The target here was an acetyltransferase of the GNAT family from an unclassified Paenibacillus, and the sequence shown may be one domain of it.

Target sequence: MIRLEQAVERDIEGIAHVHIESWKTTYRGLIADEFLDPITQERRVKLWLDIFASLQDDDRIVVGKDGDCVVAFAHGGKCREAELGYEGELYSIYILKEYQGMGLGQQLLNHIINHLRSKGNTSMMAWVLEGNPSIDFYLRMGGKPFSSKEIQIGNEVKREIAIGWSLVE

Starting minibinder sequence: MKTLKELIEEFYRTRKIPPSYQAAYELFRLAMSGREAELREILRERFGERAEEILRAVEQAYDFAYSSNSPGDFEVAISALAKLVEE

Co-folded model of the target and the binder:
Amino acid sequence: MIRLEQAVERDIEGIAHVHIESWKTTYRGLIADEFLDPITQERRVKLWLDIFASLQDDDRIVVGKDGDCVVAFAHGGKCREAELGYEGELYSIYILKEYQGMGLGQQLLNHIINHLRSKGNTSMMAWVLEGNPSIDFYLRMGGKPFSSKEIQIGNEVKREIAIGWSLVE
Amino acid sequence: MKTLKELIEEFYRTRKIPPSYQAAYELFRLAMSGREAELREILRERFGERAEEILRAVEQAYDFAYSSNSPGDFEVAISALAKLVEE
Repeated sequence: MIRLEQAVERDIEGIAHVHIESWKTTYRGLIADEFLDPITQERRVKLWLDIFASLQDDDRIVVGKDGDCVVAFAHGGKCREAELGYEGELYSIYILKEYQGMGLGQQLLNHIINHLRSKGNTSMMAWVLEGNPSIDFYLRMGGKPFSSKEIQIGNEVKREIAIGWSLVE
Repeated sequence: MKTLKELIEEFYRTRKIPPSYQAAYELFRLAMSGREAELREILRERFGERAEEILRAVEQAYDFAYSSNSPGDFEVAISALAKLVEE
């Protein structure tokens, strides 16, 4: 049975693992291997230590656990791009491949939405790379495309789609 | 002198890729590939006493690029690094 919890620092090793594995399974074939192959556990743990040290009130990290094992996480907070007109942002949501399709994504997303709403946010957005199947999940969860942009990743140009949610009921 | 964090925030406001993006990407790629000795040599030759400062900025850009679901973070990180090395 998968249990959701607000993440604590002892979860960082597990979060880093899910982050690495999910990036590779999600983005293989969508972005160049040179951006995926160098990712290490040590470096990812350092990233998450820095994130935990800098958390603000709007920020929330939630983990999904199978026993003591972190198998999923979501991370949200204040929108990084104020010009887009959205108050909150889902920065990441990842589930290990073998745990997908079990309703865990909806639970993680709802946890982030509930947190942002409780902090007075009336909107949330997420960026999603064109070709990432997560777009379908966001649409099923009531997200609506509202913008897109070209992004430069090294020598390649890709397209990202902005998905928005109203948090007002 | 602006920090990488400040330059990231500026990029979010402007969304304009700097002219030196490609030069910054070359430094970023050396860090990604683990060619640290080569990176340090290039930085020393080009930036002199600032080489260690720039190296730390390259490492911070690398960490930021992987900070979310969005590969757009690579664009942000490399563009901020480009502004920093333009001086």

Nothing here was measured in a lab: the structures were predicted by computer, and each effect was judged from how well the model rated the modelled interface.

The first substitution was R29P, in the binder's second helix. In the R29P variant, recognition of the target was predicted to be far poorer, so the parent sequence stayed as it was. R29 had only a loose contact with the target's E34, and P29 had no lasting one. The larger losses were elsewhere: binder Y21 no longer hydrogen-bonded to the backbone of target G154, Q22 lost its hydrogen bond to N155, and N69 came away from Y91. Binder E59 did settle against target R43. Proline is a poor fit inside a helix, so my inference is that the substitution disturbed the helix carrying Y21 and Q22, rather than removing one valuable contact.

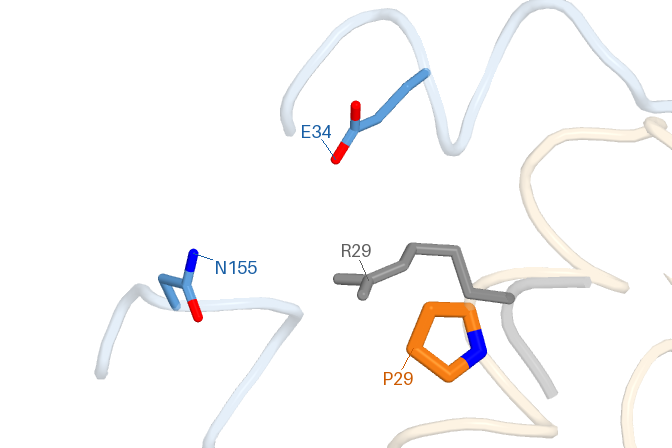
Close-up of R29P, with the old side chain in gray, the new one in orange and the target's E34 and N155 in blue. Each close-up shows one of several predicted models, with close polar atoms joined by dashes; a bond that most other predictions lack is treated as absent in the text.

Next came a double variant, Y21H with F64T. If the binder is given Y21H and F64T, it will likely bind the target far worse, and neither was kept. Y21, in the second helix, had rested against target Q152 and hydrogen-bonded to the backbone of Q152 and G154. F64, in the fourth helix, had only brushed target R80. The model could not place either new side chain with confidence, so there are no new contacts to read. Y21 had more to lose, but this pair alone can't tell us which substitution did the damage.

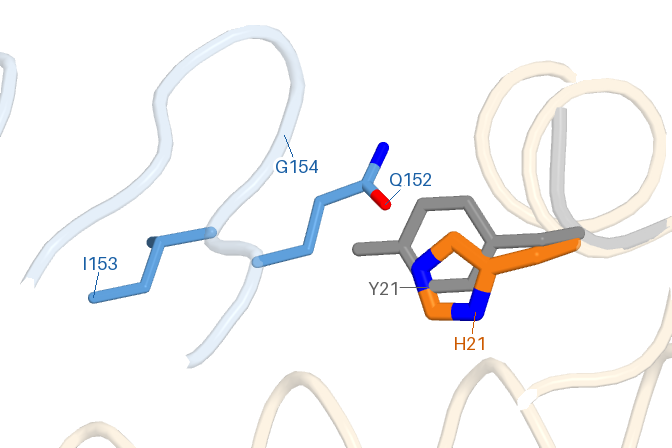
Close-up of Y21H, with the target's Q152, I153 and G154 drawn.

Then a single substitution, S70A, in the loop before the binder's fifth helix. The way I see it, S70A is a gain for binding, at least by prediction, and it became part of the parent sequence. S70 had hydrogen-bonded to the target's E160. A70 gave that up and lay against target W127 instead, while the neighboring binder residue P71 lost its contact with I31. A small nonpolar side chain suits an aromatic surface, and that probably outweighed the lost hydrogen bond.

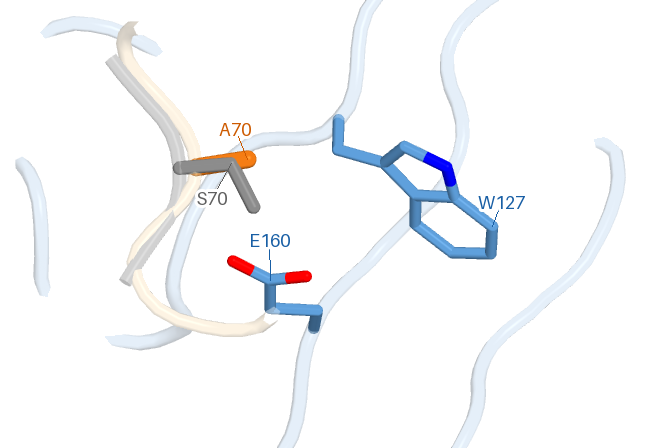
Close-up of S70A, with the target's W127 and E160 drawn.

The following variant carried Y12R, in the binder's first helix. Owing to Y12R, the complex weakens badly in the model, and the parent sequence kept its tyrosine. Y12 had packed against target R80 and E81. R12 instead sat close to R80, and two positive charges repel, which is the likeliest reason for the drop. There were losses further away too: binder Y66 came off W23, S68 came off Y91, and N69 no longer hydrogen-bonded to the backbone of I93.

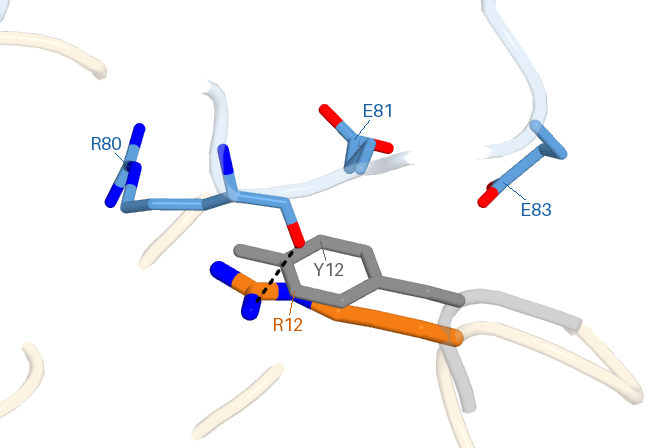
Close-up of Y12R, with the target's R80, E81 and E83 drawn.

Now another pair, S33E in the second helix and P71L at the start of the fifth. As far as binding the target goes, S33E with P71L is predicted to be beneficial, and both were carried forward. Position 33 grazed target P38 before and after. Position 71 changed much more. P71 had packed on target Y27 and L129; L71 reached those and also W23, I31 and I153, and its backbone hydrogen-bonded to E160. Some contacts were traded elsewhere. Binder S68 gained a hydrogen bond to R80, and E75 gained backbone pairing with Q152, but R29 lost its salt bridge with E34. Leucine is a flexible nonpolar side chain well suited to a greasy pocket, so L71 is the more plausible source of the gain, though the two were never separated.

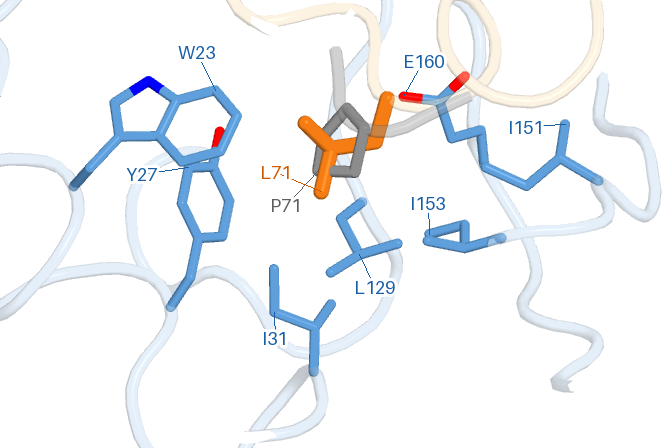
Close-up of P71L, with the target's W23, Y27, I31, L129, I151, I153 and E160 drawn.

The next double variant was E59D with N69I. Scoring of E59D and N69I against the target places the pair far below the running best, as a prediction, and both were dropped. N69, in the loop after the fourth helix, had paired backbone to backbone with target Y91, packed on Y91, S92 and Y94, and hydrogen-bonded to Y94 and Y138. I69 packed on W23, Y27 and Y94 instead, and the whole binder shifted. At position 59, the backbone hydrogen bond to target R43 disappeared. Isoleucine's side chain can't hydrogen-bond, which probably mattered, but with the shift and the second substitution the blame stays shared.

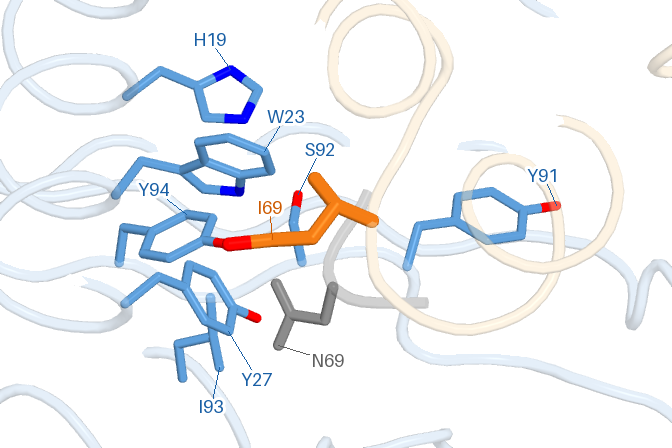
Close-up of N69I, with the target's H19, W23, Y27, Y91, S92, I93 and Y94 drawn.

A single substitution followed, A31M, in the second helix. In the A31M variant, recognition of the target was predicted to be about the same, so A31 stayed. A31 had no lasting contact with the target, and M31 only skimmed R43. Meanwhile the backbones of binder E59 and Y66 lost their hydrogen bonds to target R43 and R44. The prediction hardly moved, which suggests that those hydrogen bonds were not carrying much.

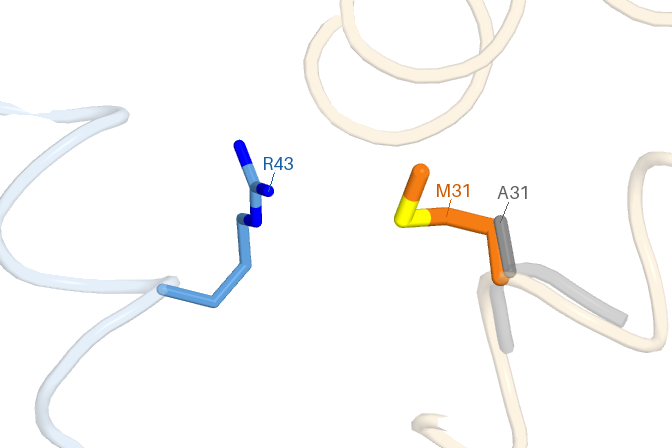
Close-up of A31M, with the target's R43 drawn.

Then Y66E, in the fourth helix. If the binder is given Y66E, it will likely bind the target far worse, and the parent sequence kept Y66. That tyrosine had packed on target W23, I39 and R44, and its side chain had hydrogen-bonded to the backbone of F35. E66 kept some contact with W23 and R44 and gained a salt bridge with R44, but it lost I39 and the F35 hydrogen bond. Binder Q22 also lost its hydrogen bond to N155. My inference is that a charged side chain, even one paired with R44, is a poor replacement for an aromatic ring among nonpolar neighbors.

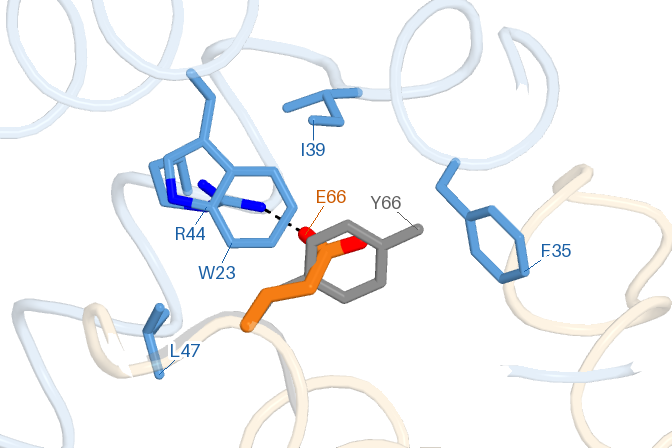
Close-up of Y66E, with the target's W23, F35, I39, R44 and L47 drawn.

Position 69 came up again, this time alone, as N69S. The way I see it, N69S is a heavy loss for binding, as predicted, and N69 stayed. S69 kept the backbone pairing with target Y91, and its side chain hydrogen-bonded to the backbone of Y91 as well. What went was the packing on Y91, S92 and Y94, and the hydrogen bonds to Y94 and Y138. Serine is polar but short, so it probably could not reach what asparagine had reached.

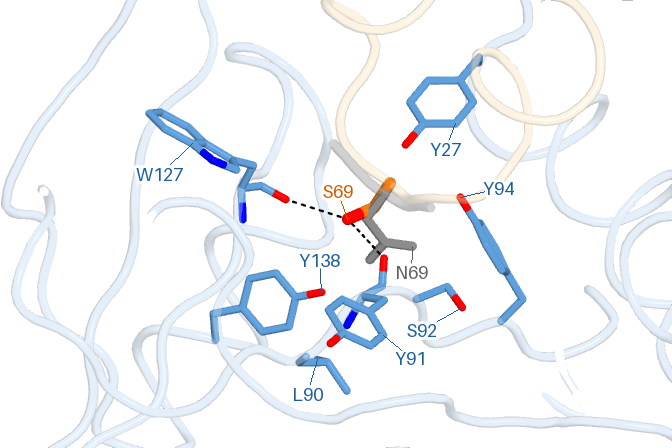
Close-up of N69S, with the target's Y27, L90, Y91, S92, Y94, W127 and Y138 drawn.

Next, Y66L together with A70I. Owing to Y66L and A70I, the complex is expected to weaken severely, and neither was taken up. Y66 had the contacts I just described, with target W23, I39, R44 and the backbone of F35, and A70 had rested on W127. The model gave no trustworthy placement for either new side chain. Leucine has no ring and no hydroxyl, and isoleucine is far bulkier than alanine, so either could have hurt. This variant doesn't say which did.

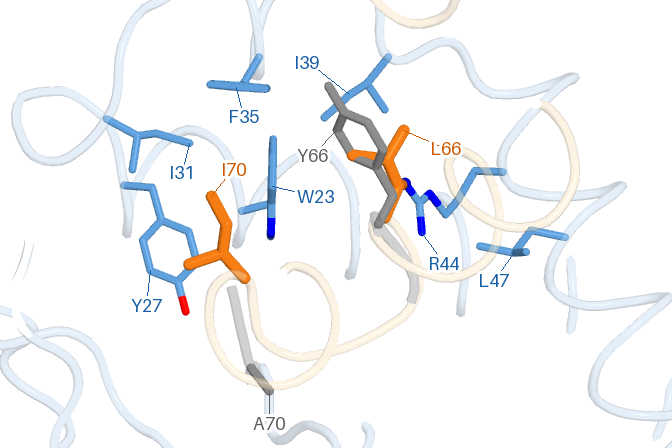
Close-up of Y66L and A70I, with the target's W23, Y27, I31, F35, I39, R44 and L47 drawn.

Then Y21M, on its own. As far as binding the target goes, Y21M is predicted to be strongly detrimental, and the parent sequence kept Y21. The tyrosine had packed on target Q152 and hydrogen-bonded to the backbone of G154. M21 made only passing contact with Q152. Nearby, binder Q22 lost its hydrogen bond to N155, and E75 lost both its packing on Q152 and its backbone pairing there. Methionine has neither the ring nor the hydroxyl, and that seems the simplest explanation.

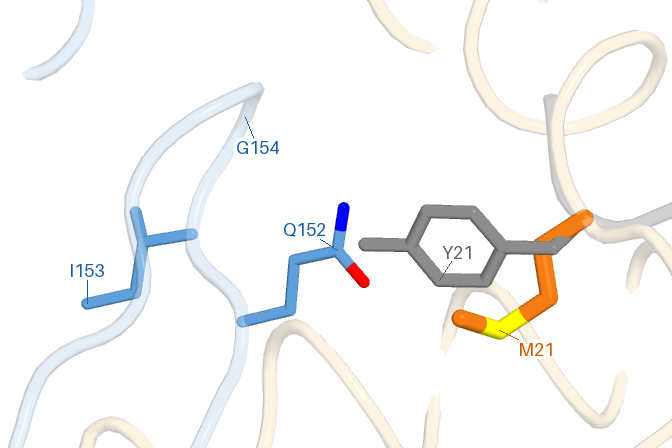
Close-up of Y21M, with the target's Q152, I153 and G154 drawn.

The next variant paired N69Q with K83Y, the latter near the binder's C-terminal end. Scoring of N69Q and K83Y against the target places them above the running best, again as a prediction, and both entered the parent sequence. Position 83 had no lasting target contact before or after. Q69 kept the backbone pairing with target Y91, the packing on Y91 and S92, and the hydrogen bond to Y138. It lost Y94, but its side chain now hydrogen-bonded to the backbone of I93 and W127. The salt bridge between binder R29 and target E34 also returned, while Q22 lost N155. Glutamine is a longer amide than asparagine, which may explain the extra reach, though K83Y can't be ruled out as a contributor.

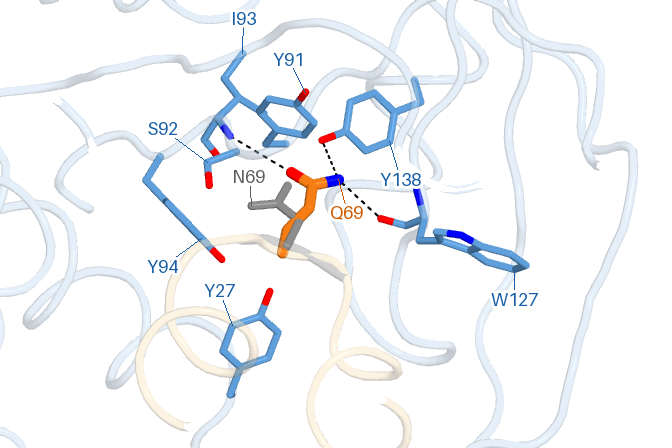
Close-up of N69Q, with the target's Y27, Y91, S92, I93, Y94, W127 and Y138 drawn.

Then M32F with Y66W, in the second and fourth helices. In the M32F and Y66W variant, recognition of the target was predicted to be far poorer, so both were left out. On contacts alone you might not have guessed it. F32 packed on target E34, F35 and P38, where M32 had touched F35. W66 packed on W23, F35, I39 and R44, but lost the side chain's hydrogen bond to the backbone of F35. Binder Y25 came off N155, and E75 lost its backbone pairing with Q152. Added bulk may have been the trouble, but the contacts don't settle it.

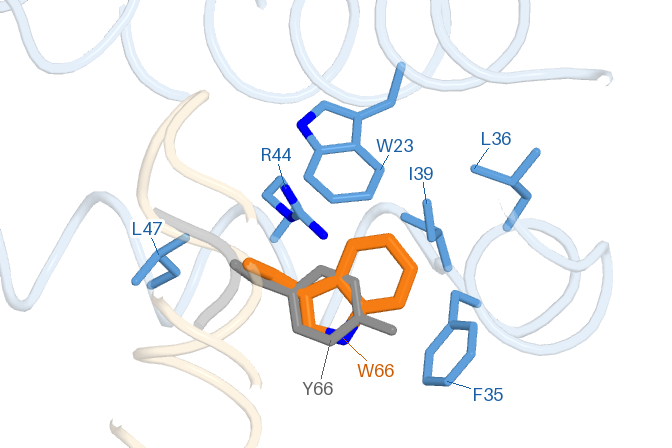
Close-up of Y66W, with the target's W23, F35, L36, I39, R44 and L47 drawn.

Next were R13E and Y25I, in the first and second helices. If the binder is given R13E and Y25I, it will likely bind the target far worse, and the parent sequence was unchanged. R13 had only loosely approached target E83, and E13 made no steady contact. Y25 had hydrogen-bonded to E34 and packed on F35, G154 and N155; I25 kept only G154. Binder Y21 also lost its hydrogen bond to the backbone of G154. Isoleucine can't replace tyrosine's hydroxyl or ring, so Y25I is the likelier culprit, but R13E was there too.

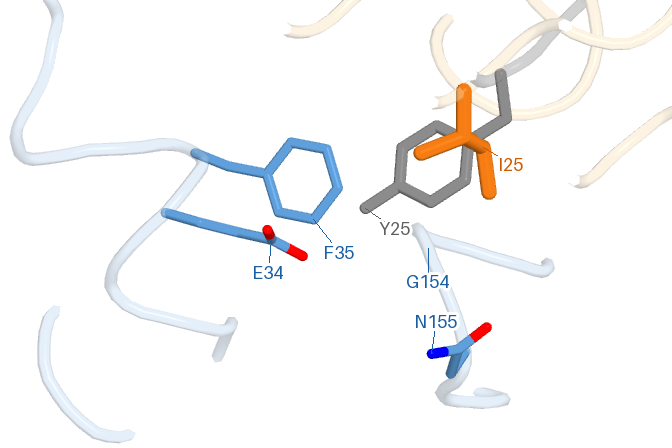
Close-up of Y25I, with the target's E34, F35, G154 and N155 drawn.

Another pair was Y21W with E75N, in the second and fifth helices. The way I see it, Y21W with E75N is a large loss for binding, by prediction, and neither was kept. W21 had no steady contact with the target. E75 had packed on target I151 and Q152 and hydrogen-bonded to Q152 through both side chain and backbone; N75 only packed on Q152. Asparagine is shorter and uncharged, and tryptophan lacks the hydroxyl, so both may have contributed.

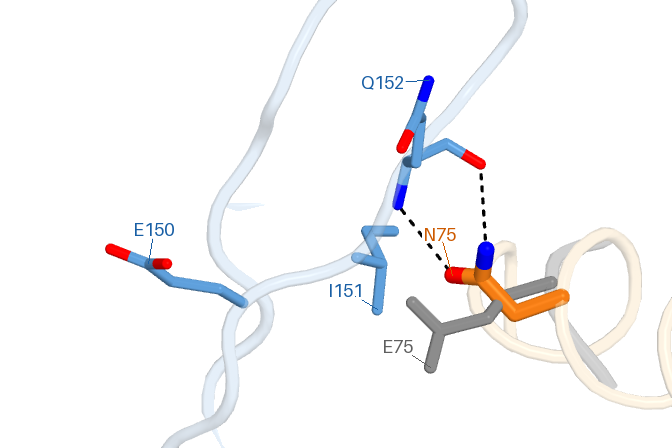
Close-up of E75N, with the target's E150, I151 and Q152 drawn.

Then Q69L, alone. Owing to Q69L, the complex weakens greatly in the prediction, and Q69 stayed. L69 packed on target R80 and Y91, but the backbone pairing with Y91 was gone, and so were the hydrogen bonds to Y138 and to the backbone of I93 and W127. Leucine is close to glutamine in size but has no polar group, so polarity, not just bulk, appears to matter here.

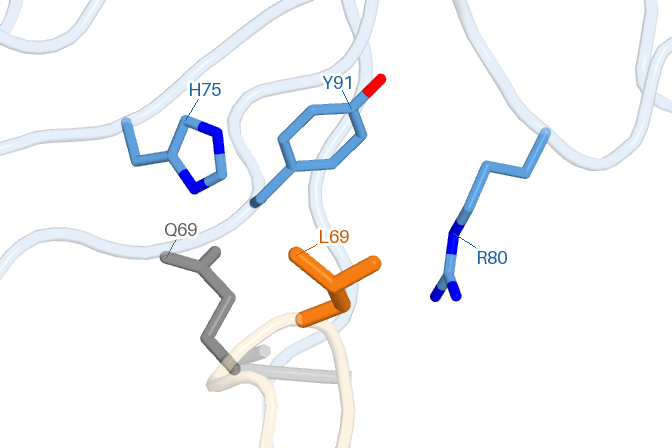
Close-up of Q69L, with the old binder laid onto the new pose and the target's H75, R80 and Y91 drawn.

The last variant joined Y21W with S68D. As far as binding the target goes, Y21W with S68D is predicted to be detrimental, plainly so, and the parent sequence stood. D68 turned the hydrogen bond to target R80 into a salt bridge and kept its packing on Y91. W21 packed on Q152 but lost the hydrogen bond to the backbone of G154. Binder Y25 also came off N155, and E75 lost its backbone pairing with Q152. The new salt bridge evidently did not make up for the rest, though the pair can't show what S68D would do alone.

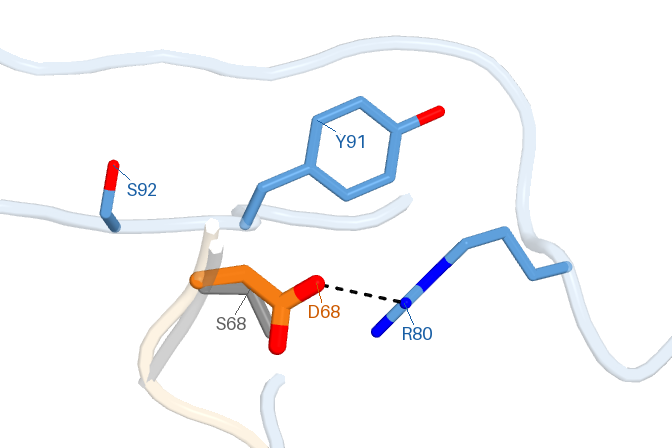
Close-up of S68D, with the target's R80, Y91 and S92 drawn.

So the best design overall was the parent sequence as it stood after N69Q and K83Y, also carrying S70A, S33E and P71L. It was predicted to be far better than the starting design.

Final binder sequence: MKTLKELIEEFYRTRKIPPSYQAAYELFRLAMEGREAELREILRERFGERAEEILRAVEQAYDFAYSSQALGDFEVAISALAYLVEE

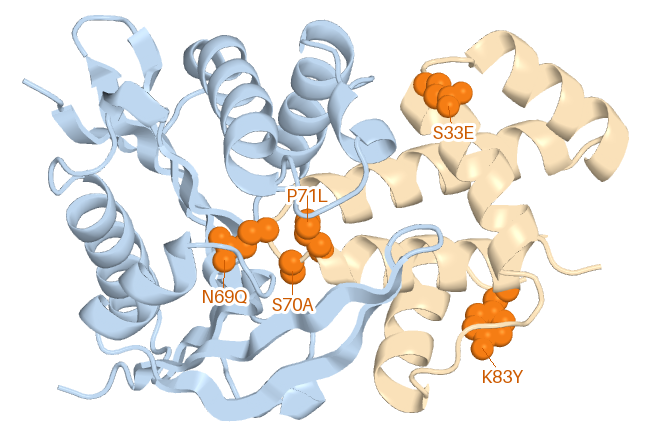
The whole final complex, with the target in pale blue, the binder in pale orange, and the side chains that differ from the start as orange spheres.

What does this target want from a binder? The predictions favor tyrosine at position 21, against Q152 and G154; methionine alone was costly there, and histidine and tryptophan did poorly in company. They favor tyrosine at 66 too, among W23, F35, I39 and R44: glutamate failed alone, and leucine and tryptophan failed alongside other substitutions. Y12 should not become arginine beside the target's R80, and Y25 looks worth keeping, with less certainty.

Position 69 wants a side chain that is both polar and long enough to hydrogen-bond around Y91 and Y138. Glutamine looked best, serine too short, leucine too greasy. Position 70 favors small, nonpolar alanine against W127, and 71 probably favors leucine in the pocket around W23, Y27 and L129. Finally, avoid proline at position 29, and don't count on a new salt bridge to pay for a lost tyrosine.